The target is a cupin type-2 domain-containing protein.

Target sequence: MGDTSVKKVESRHSPKGEMGQKYLASGVRVAMRLWEDEPPAEAKPASTRDYETVGFVLKGRAELHLEGQTILLNPGDSWLVPRGASHTYKILETFSAVEATSPVSSAHGRDEHEAPKGAKA

Starting nanobody, numbered sequentially along the chain: EVQLVESGGGLVQPGGSLRLSCAASGFTFSSNAMSWVRQAPGKGLEWIGRIYSKGTAYYNPSLKSLVTISRDNSKNTLYLQMNSLRAEDTATYYCAKPGGFVPVAPGSIDGLDYWGQGTTVTVSS

In silico complex, binder last:
């Protein structure tokens, strides 16, 4: 009846995408990603994605720049990036967070080409 | 100074159509989500929908079949197309934009810090 395969992913062994985020557990419709100790940095050009993202801050601080809004992300905060929303992050203090996406962010190459501003969502 | 100016309201018969416009200035329109909200006489505010800078729109499910939001970033203009209008669609219609520090979930009017004066639509025989 059910799937008996092991579903654990250890983050120290997880592959990284072009954005530096580690890909964690992935199901059919939802997948997790990890930002691990991202250093302070200015915001990259904004982009859009064809998936929605929720996240939870483990440590550090960042600004989410989303559709003309700036949202401060502190440890214990959660956030939403709706599908199709133009966004980027500015890392203020070394930042770690876990994210979940729907649909799966690593499938179909959704993350594999970090494009210049204005690229496909 | 952010300015939002709605236009295109007026009297329309039931079953009619109307397109509202919102002229925006004082901010980078092409990088900002925009929303439409309405208020019927004597009622509270009702969120109509939101459109993101690249054109993806989300709608109040109860109004989704009646409205279409669009934008022209080259003209700094937001539009609301309304079709098959009914008497209960009589309201003042506002365009709005979020402030700089508040995430705005779909369906929420919280964090909409900048509003136009509104344009009135009356649906009557």

Every structure and every effect on binding described here comes from computation rather than experiment.

## Candidate 1: G99A

G99, in the binder's CDR3 loop, only grazes target Q69. The predicted verdict on G99A is neutral for binding, so the starting design remains the parent sequence, the best so far and the base for the next mutation. A99 makes no lasting target contact, suggesting that its added methyl has nothing to grip.

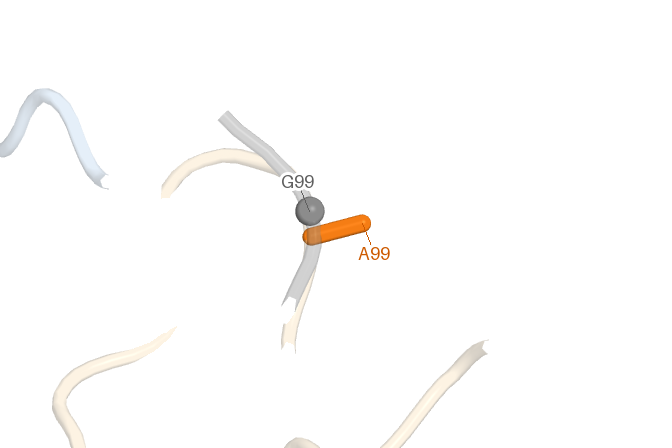
G99A is shown with the old residue in gray and the new in orange; target residues, blue in other close-ups, are too distant to appear. Dashes in these pictures mark polar contacts in a single prediction; some don't hold up in repeat predictions, and the text doesn't count them.

## Candidate 2: N32S/P103F

Binder N32 in CDR1 brushes target E67 and G68, while P103 in CDR3 lightly touches target I71. Versus the parent sequence, N32S/P103F is predicted to be the weaker binder and is dropped. The model cannot place it reliably, and neither mutation can be singled out.

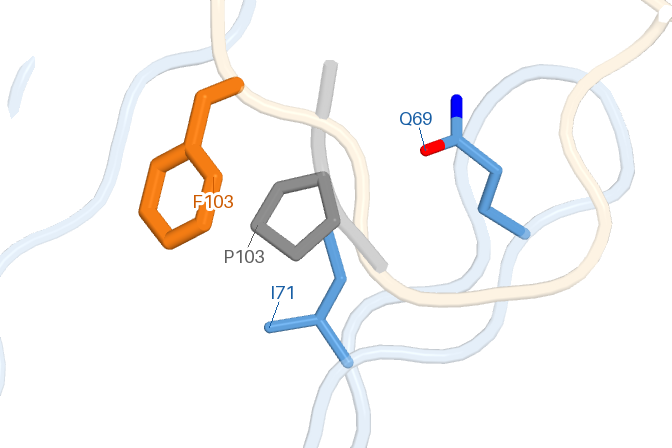
P103F is overlaid on the parent's pose beside target Q69 and I71.

## Candidate 3: S53K

S53, in CDR2, hydrogen-bonds to target E67 through both backbone and side chain. As a variant of the parent sequence, S53K is a weaker predicted binder and is set aside. No dependable pose emerges. Lysine could complement glutamate's charge, but serine's short hydroxyl probably supplies a geometry that the long chain cannot.

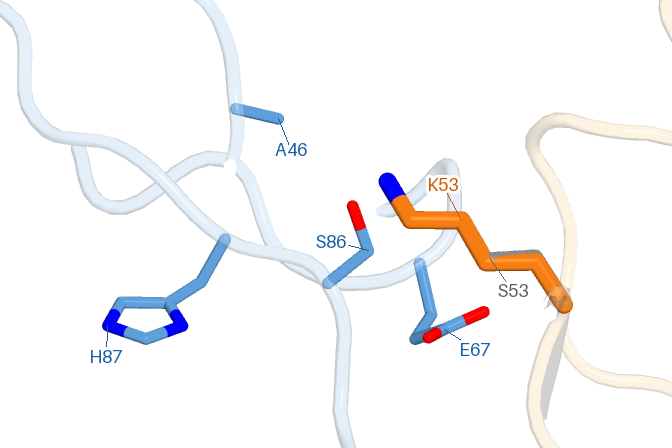
S53K is laid onto the parent's pose near target A46, E67, S86 and H87.

## Candidate 4: A33S/P98N

A33 in CDR1 rests against target E67 and bonds to it through the backbone, while P98 in CDR3 leans on target Q69. Judged against the parent sequence, A33S/P98N confers diminished predicted binding and is discarded. Its placement is uncertain, but making two nonpolar contacts polar may cost more in shed water than it returns.

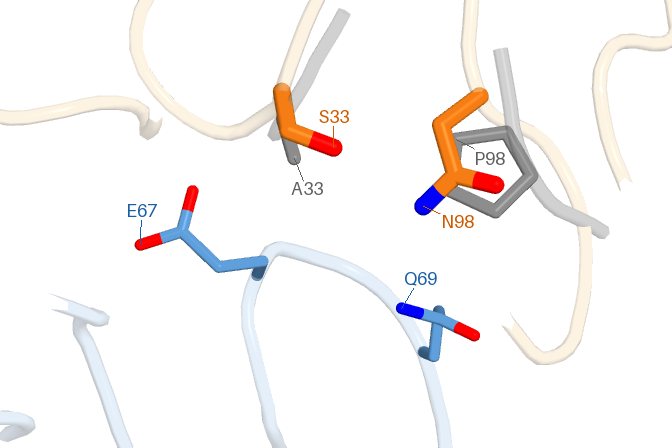
A33S/P98N appears with target E67 and Q69.

## Candidate 5: P103N

P103N alone replaces the binder proline that skims target I71. Predicted binding worsens, and the parent sequence stays. There is no trustworthy pose to inspect, though a polar amide may suit this greasy neighbor poorly, and losing proline may loosen the loop.

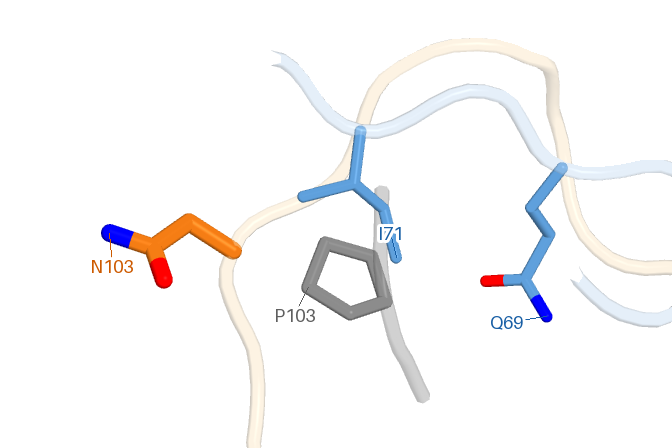
P103N is superimposed on the parent's pose near target Q69 and I71.

## Candidate 6: A33G/P103I

This pair removes the binder methyl beside target E67 and replaces the proline near target I71 with isoleucine. The computed verdict on A33G/P103I is stabilizing for binding, and it becomes the parent sequence.

G33 loses the packing against E67 but keeps the backbone hydrogen bonds. I103 has no stable target contact, although neighboring binder V102 now rests on target Q69. CDR3 may be settling differently, but the credit cannot be divided between the mutations.

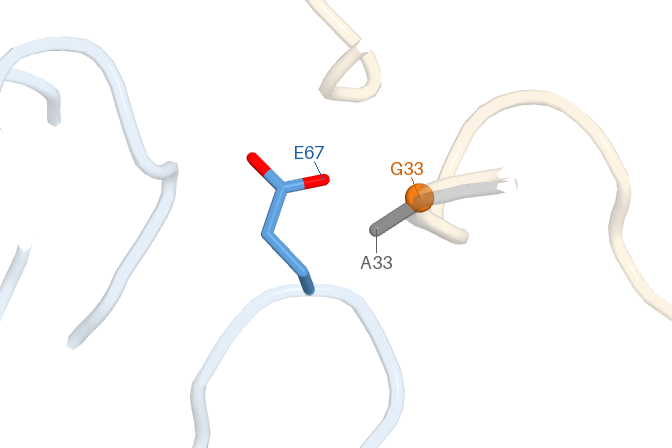
A33G is shown beside target E67.

## Candidate 7: Y52H

Y52 in CDR2 lies against target E67, P82 and A85. Versus the parent sequence, Y52H is predicted to bind far more weakly and is rejected. The model finds no convincing arrangement. Histidine's smaller, more polar ring probably cannot cover the same surface.

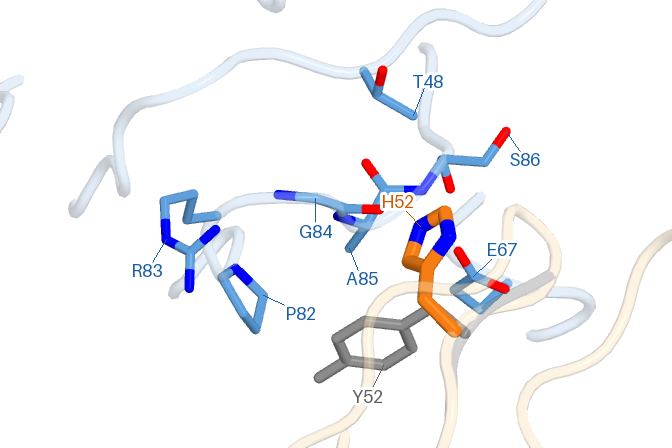
Y52H is overlaid on the parent's pose among target T48, E67 and P82 through S86.

## Candidate 8: Y52L

Leucine now replaces the same tyrosine, which spans target E67, P82 and A85. As a variant of the parent sequence, Y52L is a far weaker predicted binder and is not kept. Its pose is also unresolved. Together, the two replacements suggest that neither a ring nor hydrophobicity is enough without tyrosine's breadth and reach.

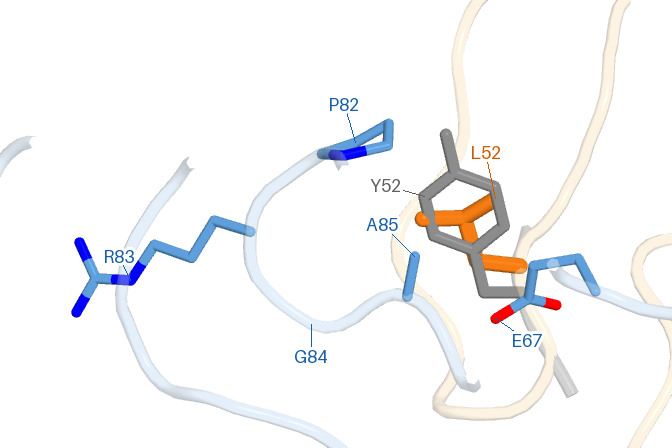
Y52L appears with target E67 and P82 through A85.

## Candidate 9: V104Y

V104 in CDR3 makes only glancing contact with target L80. Judged against the parent sequence, V104Y confers essentially no change in predicted binding, so valine stays. The tyrosine finds no consistent partner on the target, which may be why its extra bulk earns nothing.

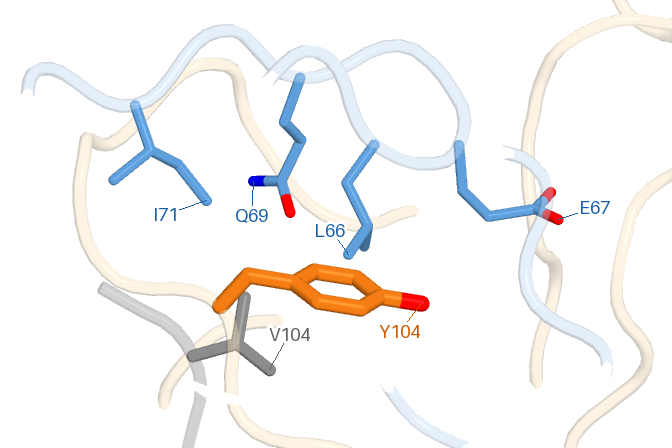
V104Y is shown with target L66, E67, Q69 and I71.

## Candidate 10: F101S

F101 in CDR3 presses its ring against target T70. Predicted binding with F101S improves, and the mutation joins the parent sequence.

S101 only brushes target T70 and I71, but its neighbors shift. Binder V102 trades packing on target Q69 for a backbone hydrogen bond to it, and binder I103 now nestles against target L66 and I71. Binder G33 loses its bond to the backbone of target E67. Removing the bulky ring plausibly lets CDR3 seat its isoleucine on the hydrophobic strand residues.

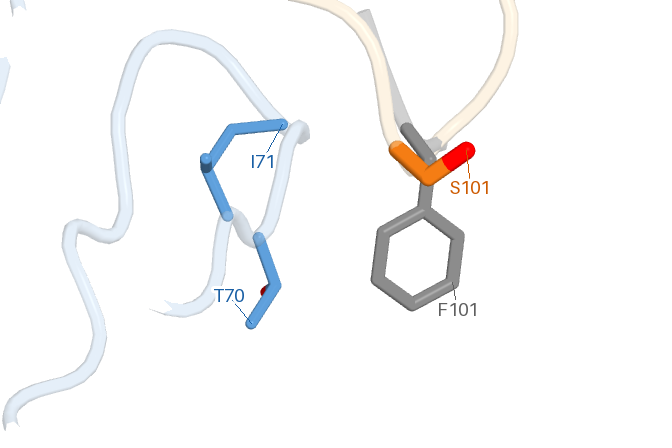
F101S is shown beside target T70 and I71.

## Candidate 11: N32D/S53W/I103E

Binder N32 skims target E67 and G68, S53 hydrogen-bonds to target E67, and I103 sits against target L64, L66 and I71. The predicted verdict on N32D/S53W/I103E is strongly destabilizing for binding, and the parent sequence stands.

No reliable complex emerges, and any of the mutations could be responsible. Aspartate brings a like charge near E67, tryptophan removes a bonding hydroxyl, and glutamate puts a charge on a hydrophobic patch.

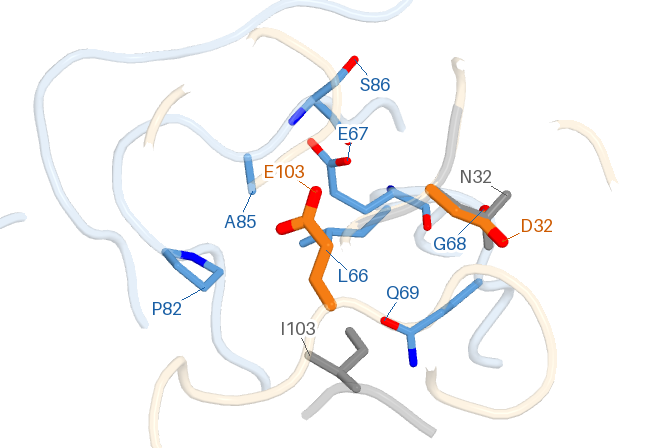
I103E and N32D are laid onto the parent's pose with target L66 through Q69, P82, A85 and S86.

## Candidate 12: S31I/A105R/G107D

S31 in CDR1 shares a backbone hydrogen bond with target G68. In CDR3, A105 grazes target L80 and G107 has no persistent contact. Versus the parent sequence, S31I/A105R/G107D is predicted to be the stronger binder, and all three mutations carry forward.

I31 keeps the bond and adds packing against G68, whose lack of a side chain leaves room. R105 still only grazes L80, and D107 stays unengaged. Elsewhere, binder I103 gains contact with L80, while binder G100 loses a backbone bond to target T70. The added packing may explain the gain, though no mutation is tested alone.

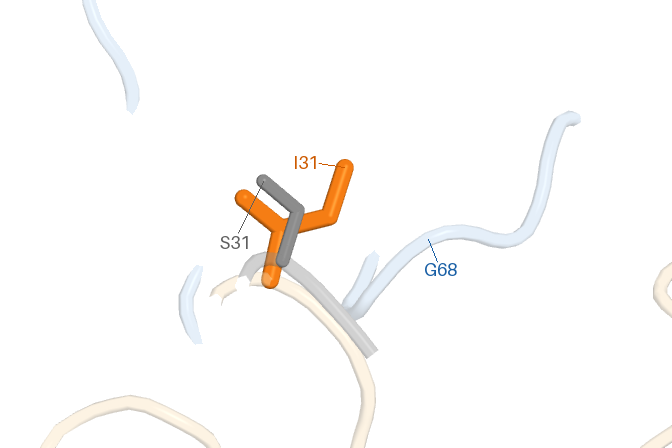
S31I is shown next to target G68.

## Candidate 13: V104S

Binder V104 now sits at the fringe of target L80 and P82. As a variant of the parent sequence, V104S is a stronger predicted binder and is adopted. Serine touches the same residues just as lightly, so the contacts do not explain the gain.

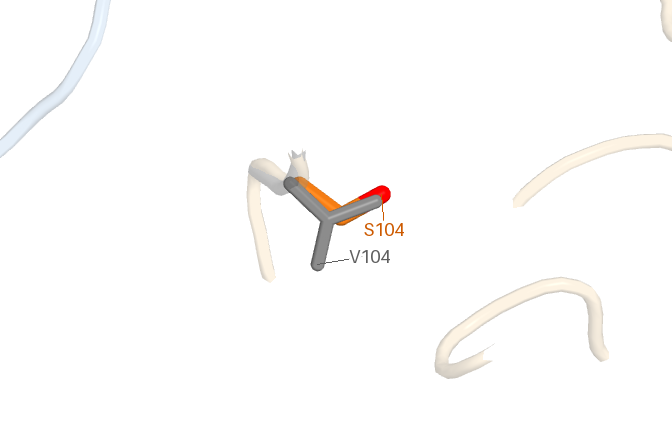
V104S is shown with no target residue close enough to draw.

## Candidate 14: I31G/N32Y/I103V

Binder I31 packs against and bonds to target G68, N32 brushes target E67 and G68, and I103 contacts target L66, Q69, I71 and L80. Judged against the parent sequence, I31G/N32Y/I103V confers diminished predicted binding and is dropped.

Y32 gains packing and a hydrogen bond to the G68 backbone. However, G31 retains only its backbone bond, and the shorter V103 reaches just L66 and I71. The lost packing probably outweighs what tyrosine adds.

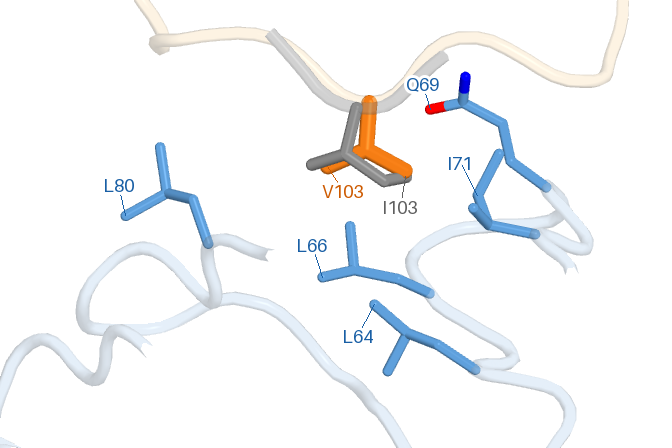
I103V appears among target L64, L66, Q69, I71 and L80.

## Candidate 15: G33Y/T56S/P98S

Binder G33 bonds through its backbone to target E67, T56 in CDR2 rests on target G84, and P98 meets target Q69. Predicted binding with G33Y/T56S/P98S worsens sharply, leaving the parent sequence unchanged. With no credible pose, the cause is uncertain. Tyrosine may crowd E67, while the serines may give up useful nonpolar contact.

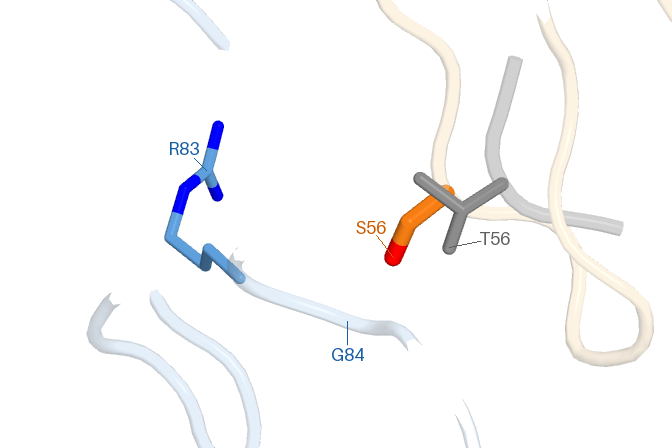
T56S is shown beside target R83 and G84.

## Candidate 16: N32H/S53K

Binder N32 lightly touches target E67 and G68, and S53 holds that glutamate through hydrogen bonds. The computed verdict on N32H/S53K is strongly destabilizing for binding, and it is discarded. The model cannot settle on a placement. S53K is a likely contributor, having weakened predicted binding on its own, but histidine may add to the loss.

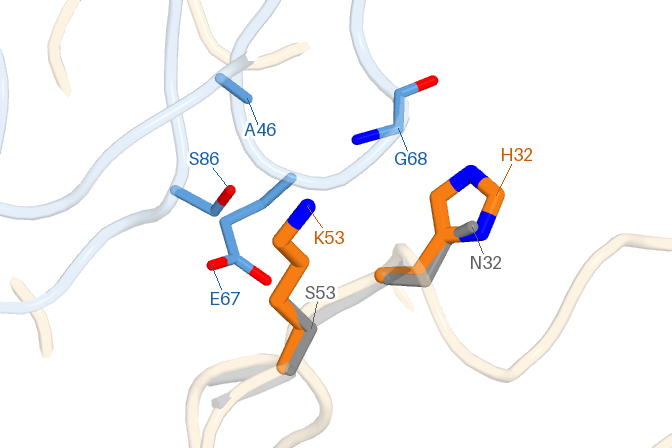
S53K and N32H are overlaid on the parent's pose near target A46, E67, G68 and S86.

## What this target wants

The best design is candidate 13, which carries S31I/A33G/F101S/P103I/V104S/A105R/G107D. It is predicted to bind far better than the start, with a confidently modelled interface.

Final sequence: EVQLVESGGGLVQPGGSLRLSCAASGFTFSINGMSWVRQAPGKGLEWIGRIYSKGTAYYNPSLKSLVTISRDNSKNTLYLQMNSLRAEDTATYYCAKPGGSVISRPDSIDGLDYWGQGTTVTVSS

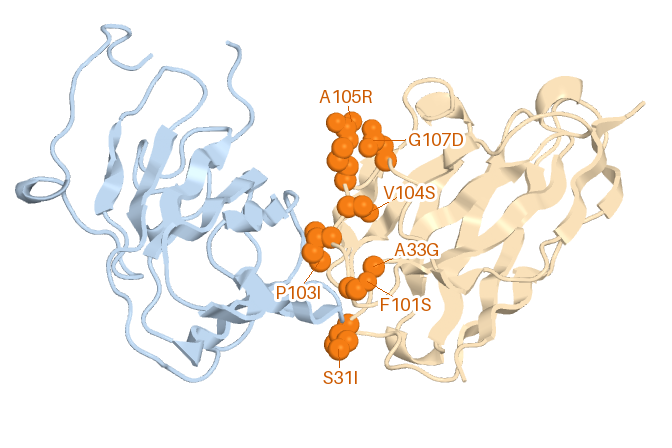
The final complex shows the target in pale blue and the binder in pale orange, with side chains that differ from the start as orange spheres.

The predictions favor small binder residues around target E67, with G33 offering its backbone and S53 both backbone and hydroxyl. Beside them, they favor a broad tyrosine at 52, covering target E67, P82, G84 and A85. Binder K54, T56, Y58 and P106 add contacts with target T48, G84, R83 and P82 respectively, though none is varied alone.

Along the target's strands and the turn between them, the favored designs combine backbone hydrogen bonds with nonpolar packing. Binder I31 meets target G68, P98 and V102 engage target Q69, and I103 reaches the target's hydrophobic L66, I71 and L80. More bulk is not always better, since serine is preferred to phenylalanine at 101 and to valine at 104.

The predictions argue against shrinking Y52, putting lysine at 53 or placing asparagine at 103. Less directly, the combined mutations caution against a bulky residue at 33, a charge at 103 and replacing P98 with a polar residue.